# Reading a nanobody interface with a monooxygenase

The target is an antibiotic biosynthesis monooxygenase from Bacillales, possibly one domain of it: MIIIHAKMTIDSTKEAKFLEEMTSLLELSRAEEGNISYDLTKQTDRENEFIMLEIWKDVNAVTAHNTSAHFTAFAEKAKDYLTAPIQINLFEANKLK

The starting nanobody is: QVQLQESGGGLVQAGDSLRLSCTTSGSTSSLYGMGWFRQAPGEEREFGASITVLDSTNYADSVKGRFTISRDNAKNTVYLQMNSLKAEDTAVYYCAAALWPPIFRESDYDYWGQGTQVTVSS

In silico complex, binder last:
Amino acid sequence: MIIIHAKMTIDSTKEAKFLEEMTSLLELSRAEEGNISYDLTKQTDRENEFIMLEIWKDVNAVTAHNTSAHFTAFAEKAKDYLTAPIQINLFEANKLK
Amino acid sequence: QVQLQESGGGLVQAGDSLRLSCTTSGSTSSLYGMGWFRQAPGEEREFGASITVLDSTNYADSVKGRFTISRDNAKNTVYLQMNSLKAEDTAVYYCAAALWPPIFRESDYDYWGQGTQVTVSS
Repeated sequence: MIIIHAKMTIDSTKEAKFLEEMTSLLELSRAEEGNISYDLTKQTDRENEFIMLEIWKDVNAVTAHNTSAHFTAFAEKAKDYLTAPIQINLFEANKLK
Repeated sequence: QVQLQESGGGLVQAGDSLRLSCTTSGSTSSLYGMGWFRQAPGEEREFGASITVLDSTNYADSVKGRFTISRDNAKNTVYLQMNSLKAEDTAVYYCAAALWPPIFRESDYDYWGQGTQVTVSS
């Protein structure tokens, strides 16, 4: 099981447009066969910071996501919204509960 | 803040093998993936192969089955094993590094090496 935390720092003047573009990414990513969860979260104590919390069945599922049309379309637009490089953390894990 | 250094290029005969190396230095823990591109004279730079921190690999159709990408994390080095070389493989080979997926197109890569020449004579 692969866990991904992707931290995005967003131009505050573009947050509404960013969230609008996210609707398609969230829906299509959750529909992927290998997706366990795909949740966009916002930091409560740091403005403009979002974290995508992702859980995937295996490495093949992550590869399928990273090659998908919905992810690649998002990645092309992401540079218009980001004010800092994306910070990614990947974990291999077993669910205990 | 990542530097890339290619090595292992040279002149070889058709049918020969060659291994390219790409050593990374600097903030290497932030890298998501590495790739090899090549550029023949008068042509655009084209994708050859890629590998991620999860050891997921991808190959262009023109090299699939002949080239193998691999990595050695202890040495911060990525290799391109090129077998059954053809004259059309003659190009400058570039190593590239990416912070974030996807890693299929030239524009997906954030850092680039200087390139190493591979010449395949018939």

Numbering runs sequentially along each chain, without an antibody scheme. The site combines target helical residues between V59 and K79 with a loop and strand from L82 to L90. The binder's CDR1 reaches target N66, CDR2 covers V59, V62, T63 and L90, and CDR3 lies around F71. All structures and binding changes here are computed, not measured.

## The CDR3 loop and its neighbours

Is predicted binding better or worse after L to D at position 99, P to F at 101 and P to M at 102? Worse, with no reliable pose. Both prolines originally rest on target F71, and L99 grazes I88. Losing their rigidity may unsettle the loop.

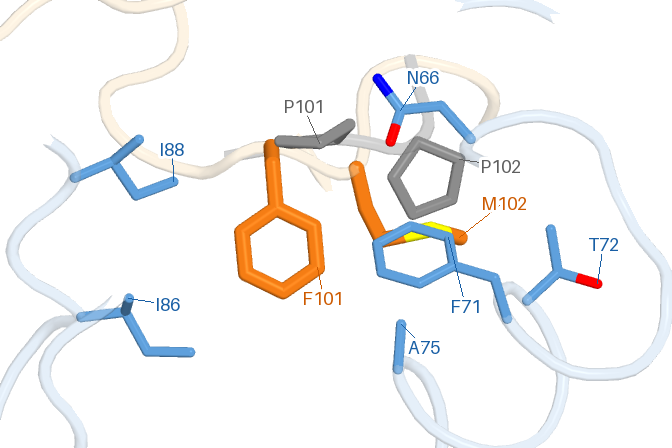
P to F at 101 and P to M at 102 near target N66, F71 and T72, with old side chains gray, new ones orange and target residues blue. The close-ups each come from a single predicted structure, whose polar contacts are dashed; the text follows the consensus of the predictions, so the two can differ.

If only predicted gains earn a place, do S to A at position 56 and P to A at 101 qualify? No, binding looks flat. A56 trades a hydrogen bond to target T63 for packing, A101 still meets N66 and F71, and binder S107 gains a hydrogen bond to K79. Proline at 101 seems dispensable here.

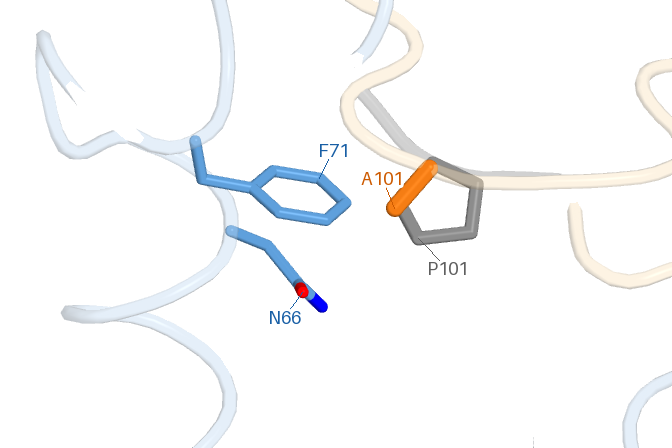
P to A at 101 beside target N66 and F71.

Which word fits L to Q at position 99, P to L at 101 and P to Y at 102, stronger or weaker? Much weaker, by prediction, and without a dependable pose. Larger residues again displace both prolines from target F71, though no single replacement can be blamed.

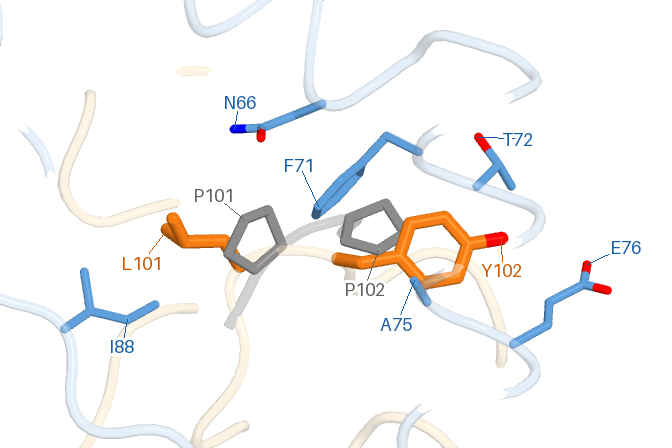
P to L at 101 and P to Y at 102 near target F71, T72 and A75.

Are R to K at position 105 and D to I at 108 favourable or unfavourable? Favourable, as computed, and this candidate becomes the incumbent. K105 keeps the salt bridge to target E76 and adds packing. Where D108 had no steady partner, I108 sits against target A75 and hydrogen-bonds through its backbone to K79. A greasy side chain plausibly suits that alanine better than a charge. Binder W100 also exchanges target I88 for L82, while Y32 picks up I88.

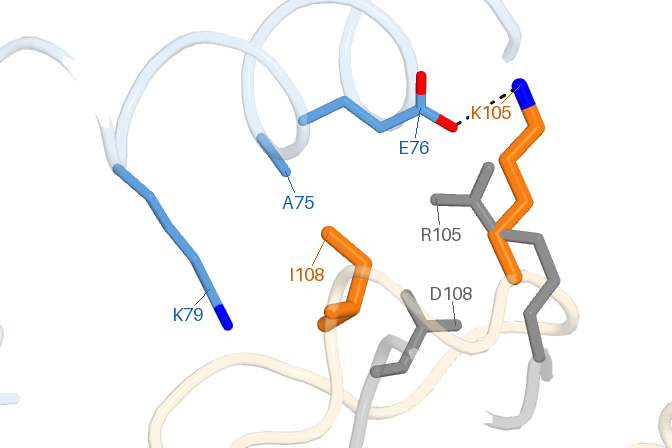
R to K at 105 and D to I at 108 with target A75, E76 and K79.

Would P to I at position 101, K to E at 105 and Y to R at 109 tighten or loosen the modelled grip? Loosen it greatly, leaving no convincing pose. E105 would bring a negative charge toward target E76, where lysine paired with it, although the other replacements may matter too.

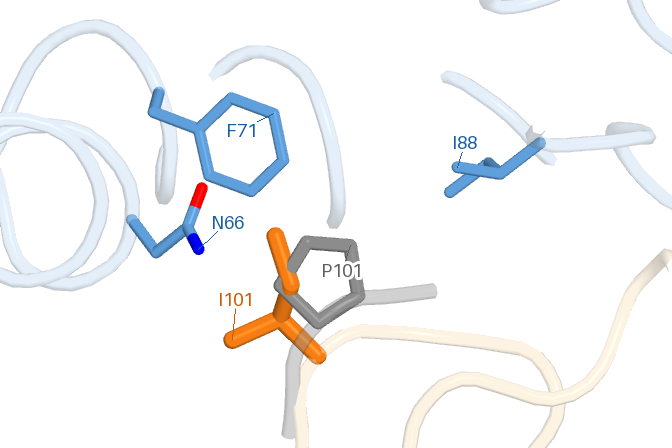
P to I at 101 near target N66, F71 and I88.

## The hydrophobic patches and the helix

Do L to F at position 54 and Y to N at 109 tend to improve or spoil predicted binding? They spoil it badly, and the pose becomes uncertain. L54 nestles among target V59, V62 and L90, where a ring may not fit. Binder Y109 has no steady target contact, so any harm there is probably indirect.

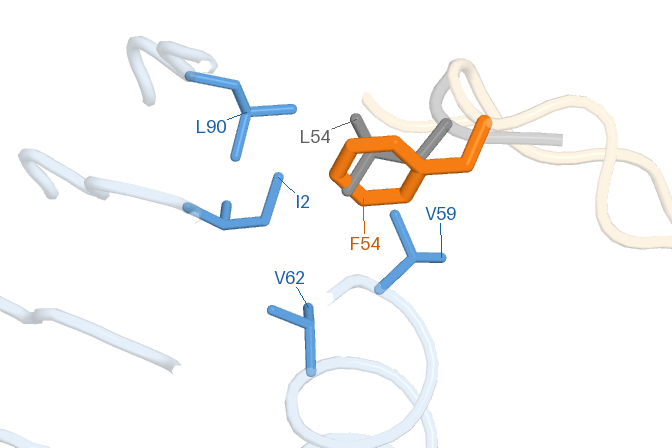
L to F at 54 among target V59, V62 and L90.

Should we expect better or worse binding from W to Y at position 100 and S to W at 107? Far worse, with no trustworthy placement. W100 spans target F71, F74, A75, A78, L82 and I86, a hydrophobic surface that tyrosine may fill poorly. Tryptophan at 107 might also disturb serine's backbone bond to target K79.

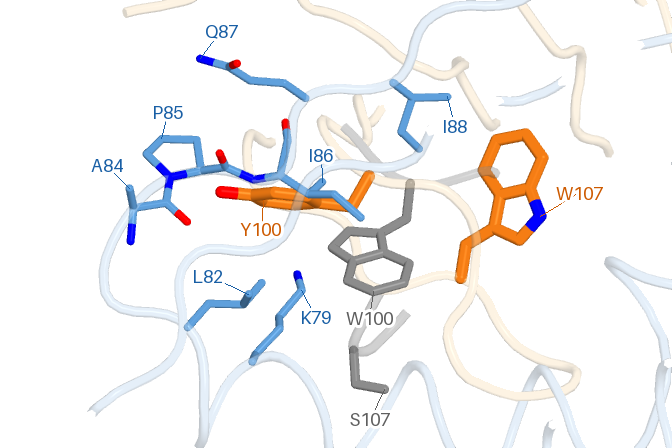
W to Y at 100 and S to W at 107, laid onto the earlier pose near target K79, L82 and I86.

Do S to G at position 56, P to L at 101 and I to V at 108 make the cut? No, predicted binding drops. L101 retains target N66 and F71, but G56 only brushes T63, and V108 hardly reaches A75 or K79. The shortened side chains are the likelier cost.

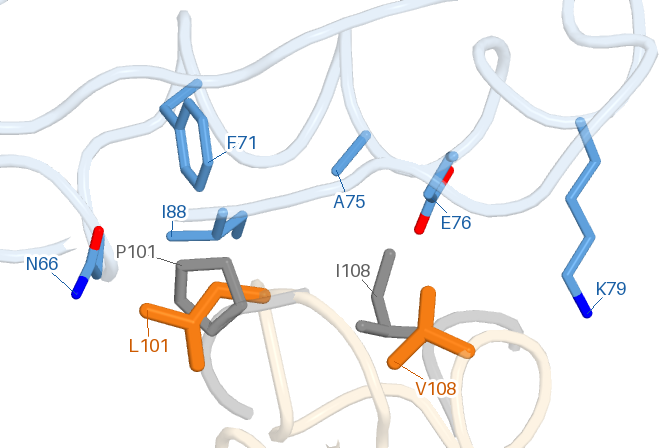
P to L at 101 and I to V at 108 near target F71, A75 and K79.

Is binding stronger or weaker with S to A at position 56 and S to H at 107? Stronger in the model, giving a new incumbent. A56 gives up its hydrogen bond but still packs against target T63. H107 keeps the backbone bond to K79, while also leaning on E76 and hydrogen-bonding to its backbone. Those additions suggest histidine helps, though it is never tested alone.

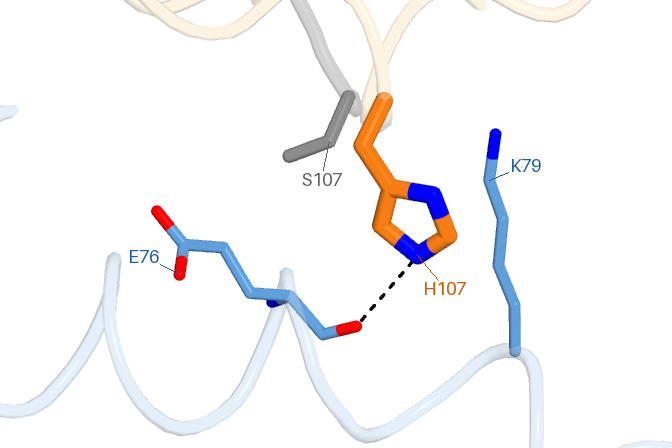
S to H at 107 beside target E76 and K79.

## Around N66 and K79

Are T to I at position 28, T to D at 52 and F to G at 104 favourable for binding? They are predicted to be, and this candidate takes over as incumbent. None of the outgoing residues holds a steady contact by now, and afterward only D52 grazes target N66. The contacts do not explain the gain.

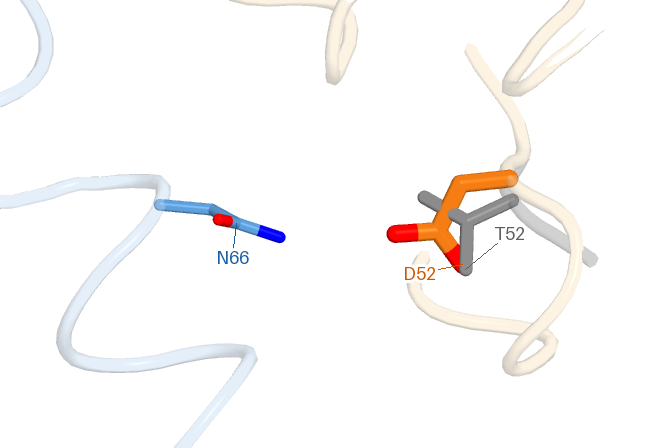
T to D at 52 near target N66.

Would Y to F at position 32 and I to L at 108 tighten or loosen the grip? Loosen it, according to the prediction. F32 still covers target I88 and L90 but lacks the hydroxyl to bond with N66. L108 keeps target A75 yet loses the backbone bond to K79. Binder K105 regains a salt bridge to E76, apparently too little compensation.

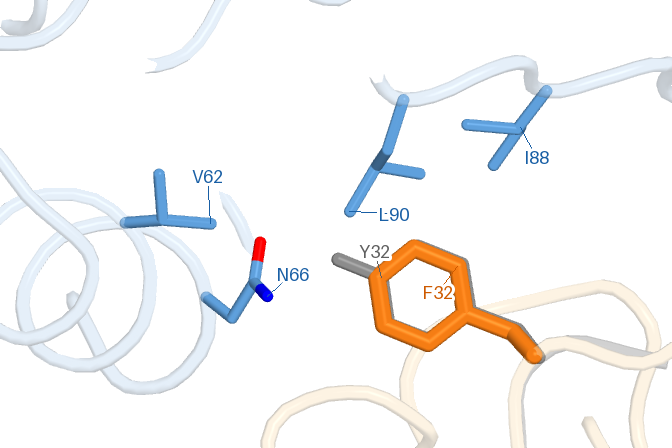
Y to F at 32 with target N66, I88 and L90.

Do Y to L at position 109 and D to S at 110 improve or spoil things? They severely spoil predicted binding, and no clear pose emerges. In the incumbent, Y109 skims target K79 and D110 forms a salt bridge with it. Neutral serine cannot supply that charge.

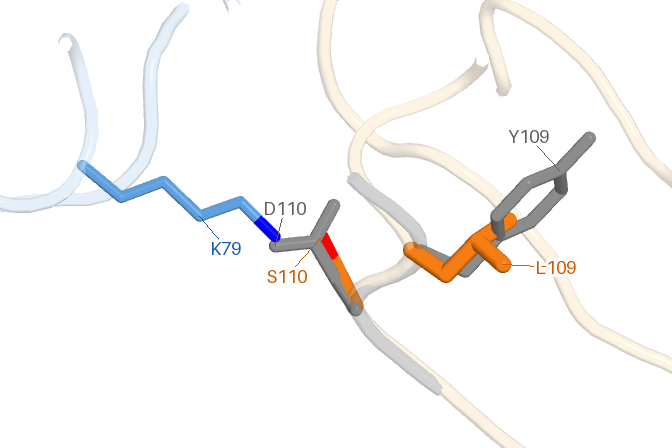
Y to L at 109 and D to S at 110, laid onto the earlier pose beside target K79.

Is the expected binding better or worse after A to S at position 56 and I to K at 103? Worse. Packing against target T63 and T72 dwindles to light touches. Binder H107 loses its bond to the E76 backbone, and I108 loses both A75 and K79, suggesting a disturbance that spreads along CDR3.

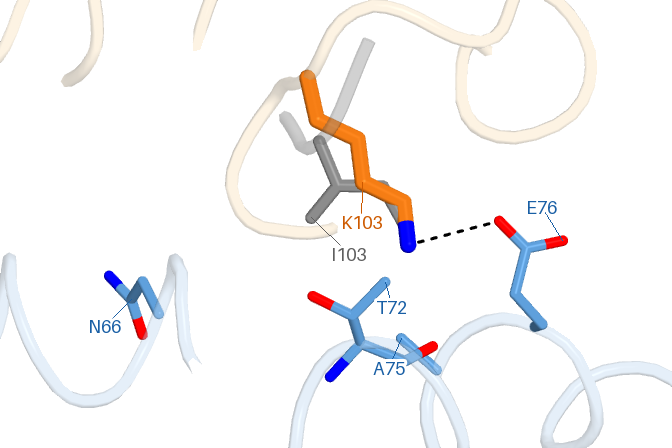
I to K at 103 near target T72, A75 and E76.

Do P to A at position 101 and Y to H at 109 earn a place? No, computed binding falls steeply and the pose is unresolved. A101 preserved contact with target N66 and F71 in an earlier background, so suspicion falls on losing Y109, which may support the loop's shape.

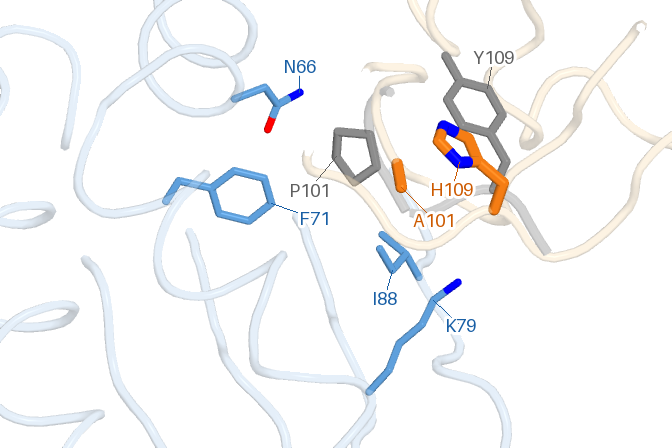
P to A at 101 and Y to H at 109, laid onto the earlier pose near target F71 and K79.

Stronger or weaker, with I to L at position 108, Y to F at 109 and D to S at 110? Far weaker is the prediction, without a settled pose. The replacements look modest, but all three outgoing residues touch target K79, and the charge pairing with it is removed.

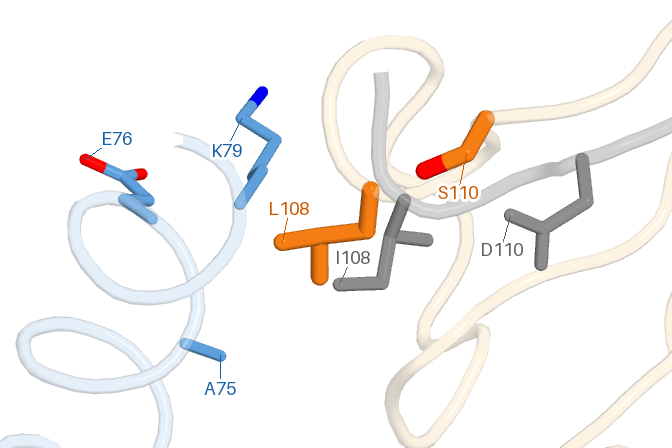
I to L at 108 and D to S at 110 near target A75, E76 and K79.

Are D to N at position 52 and D to N at 110 favourable or unfavourable? Strongly unfavourable in the model, and the binder shifts. N110 abandons target K79 to bond with the I86 backbone and rest on I88, while N52 drifts from N66 to T67. Binder Y32 loses N66, I88 and L90. The salt bridge may help hold the binder in register.

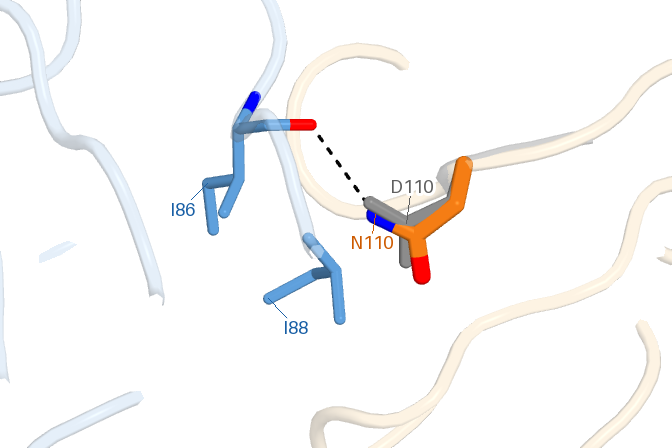
D to N at 110 near target I86 and I88, with the old binder laid onto the new pose.

Would P to H at position 101 and Y to V at 109 tighten or loosen the predicted grip? Loosen it sharply, with no credible pose. Histidine may sit awkwardly against target F71, but every candidate that replaces Y109 fares this badly, always alongside other changes.

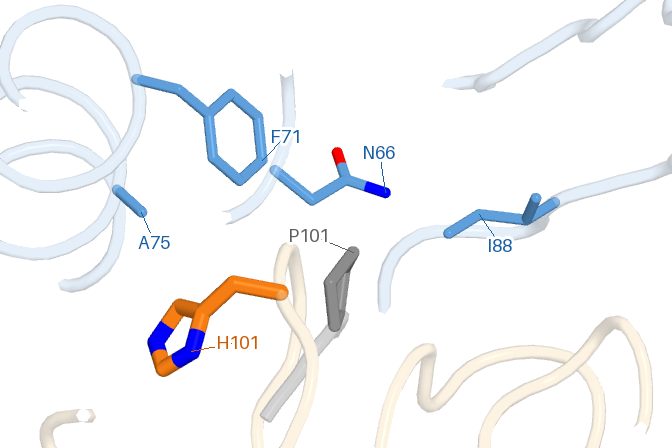
P to H at 101 near target N66, F71 and A75.

## What the target wants

The best design carries I28, D52, A56, G104, K105, H107 and I108. It has a confidently modelled interface and is predicted to bind far better than the start: QVQLQESGGGLVQAGDSLRLSCTTSGSISSLYGMGWFRQAPGEEREFGASIDVLDATNYADSVKGRFTISRDNAKNTVYLQMNSLKAEDTAVYYCAAALWPPIGKEHIYDYWGQGTQVTVSS

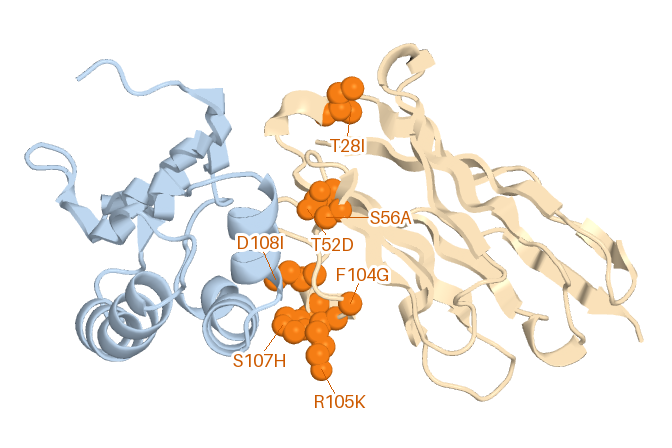
The final complex, with the target pale blue, the binder pale orange and side chains that differ from the start as orange spheres.

The predictions favor hydrophobic packing framed by polar contacts. Binder W100 covers target F74, A75, A78, L82 and I86, while L54 fits among V59, V62 and L90. Y32 offers a ring to target I88 and L90 and a hydroxyl to N66. Proline or alanine at 101 suits target F71, alanine at 56 suffices for T63, and isoleucines at 103 and 108 suit T72 and A75. Target E76 is served by K105 and H107, and K79 by a negative charge at 110 plus backbone bonds from 107 and 108.

They disfavor replacing both prolines with bulky residues, putting an acid at 105, neutralizing D110, and replacing Y109 despite its scant contact. Because every candidate combines replacements, each of these preferences remains an inference.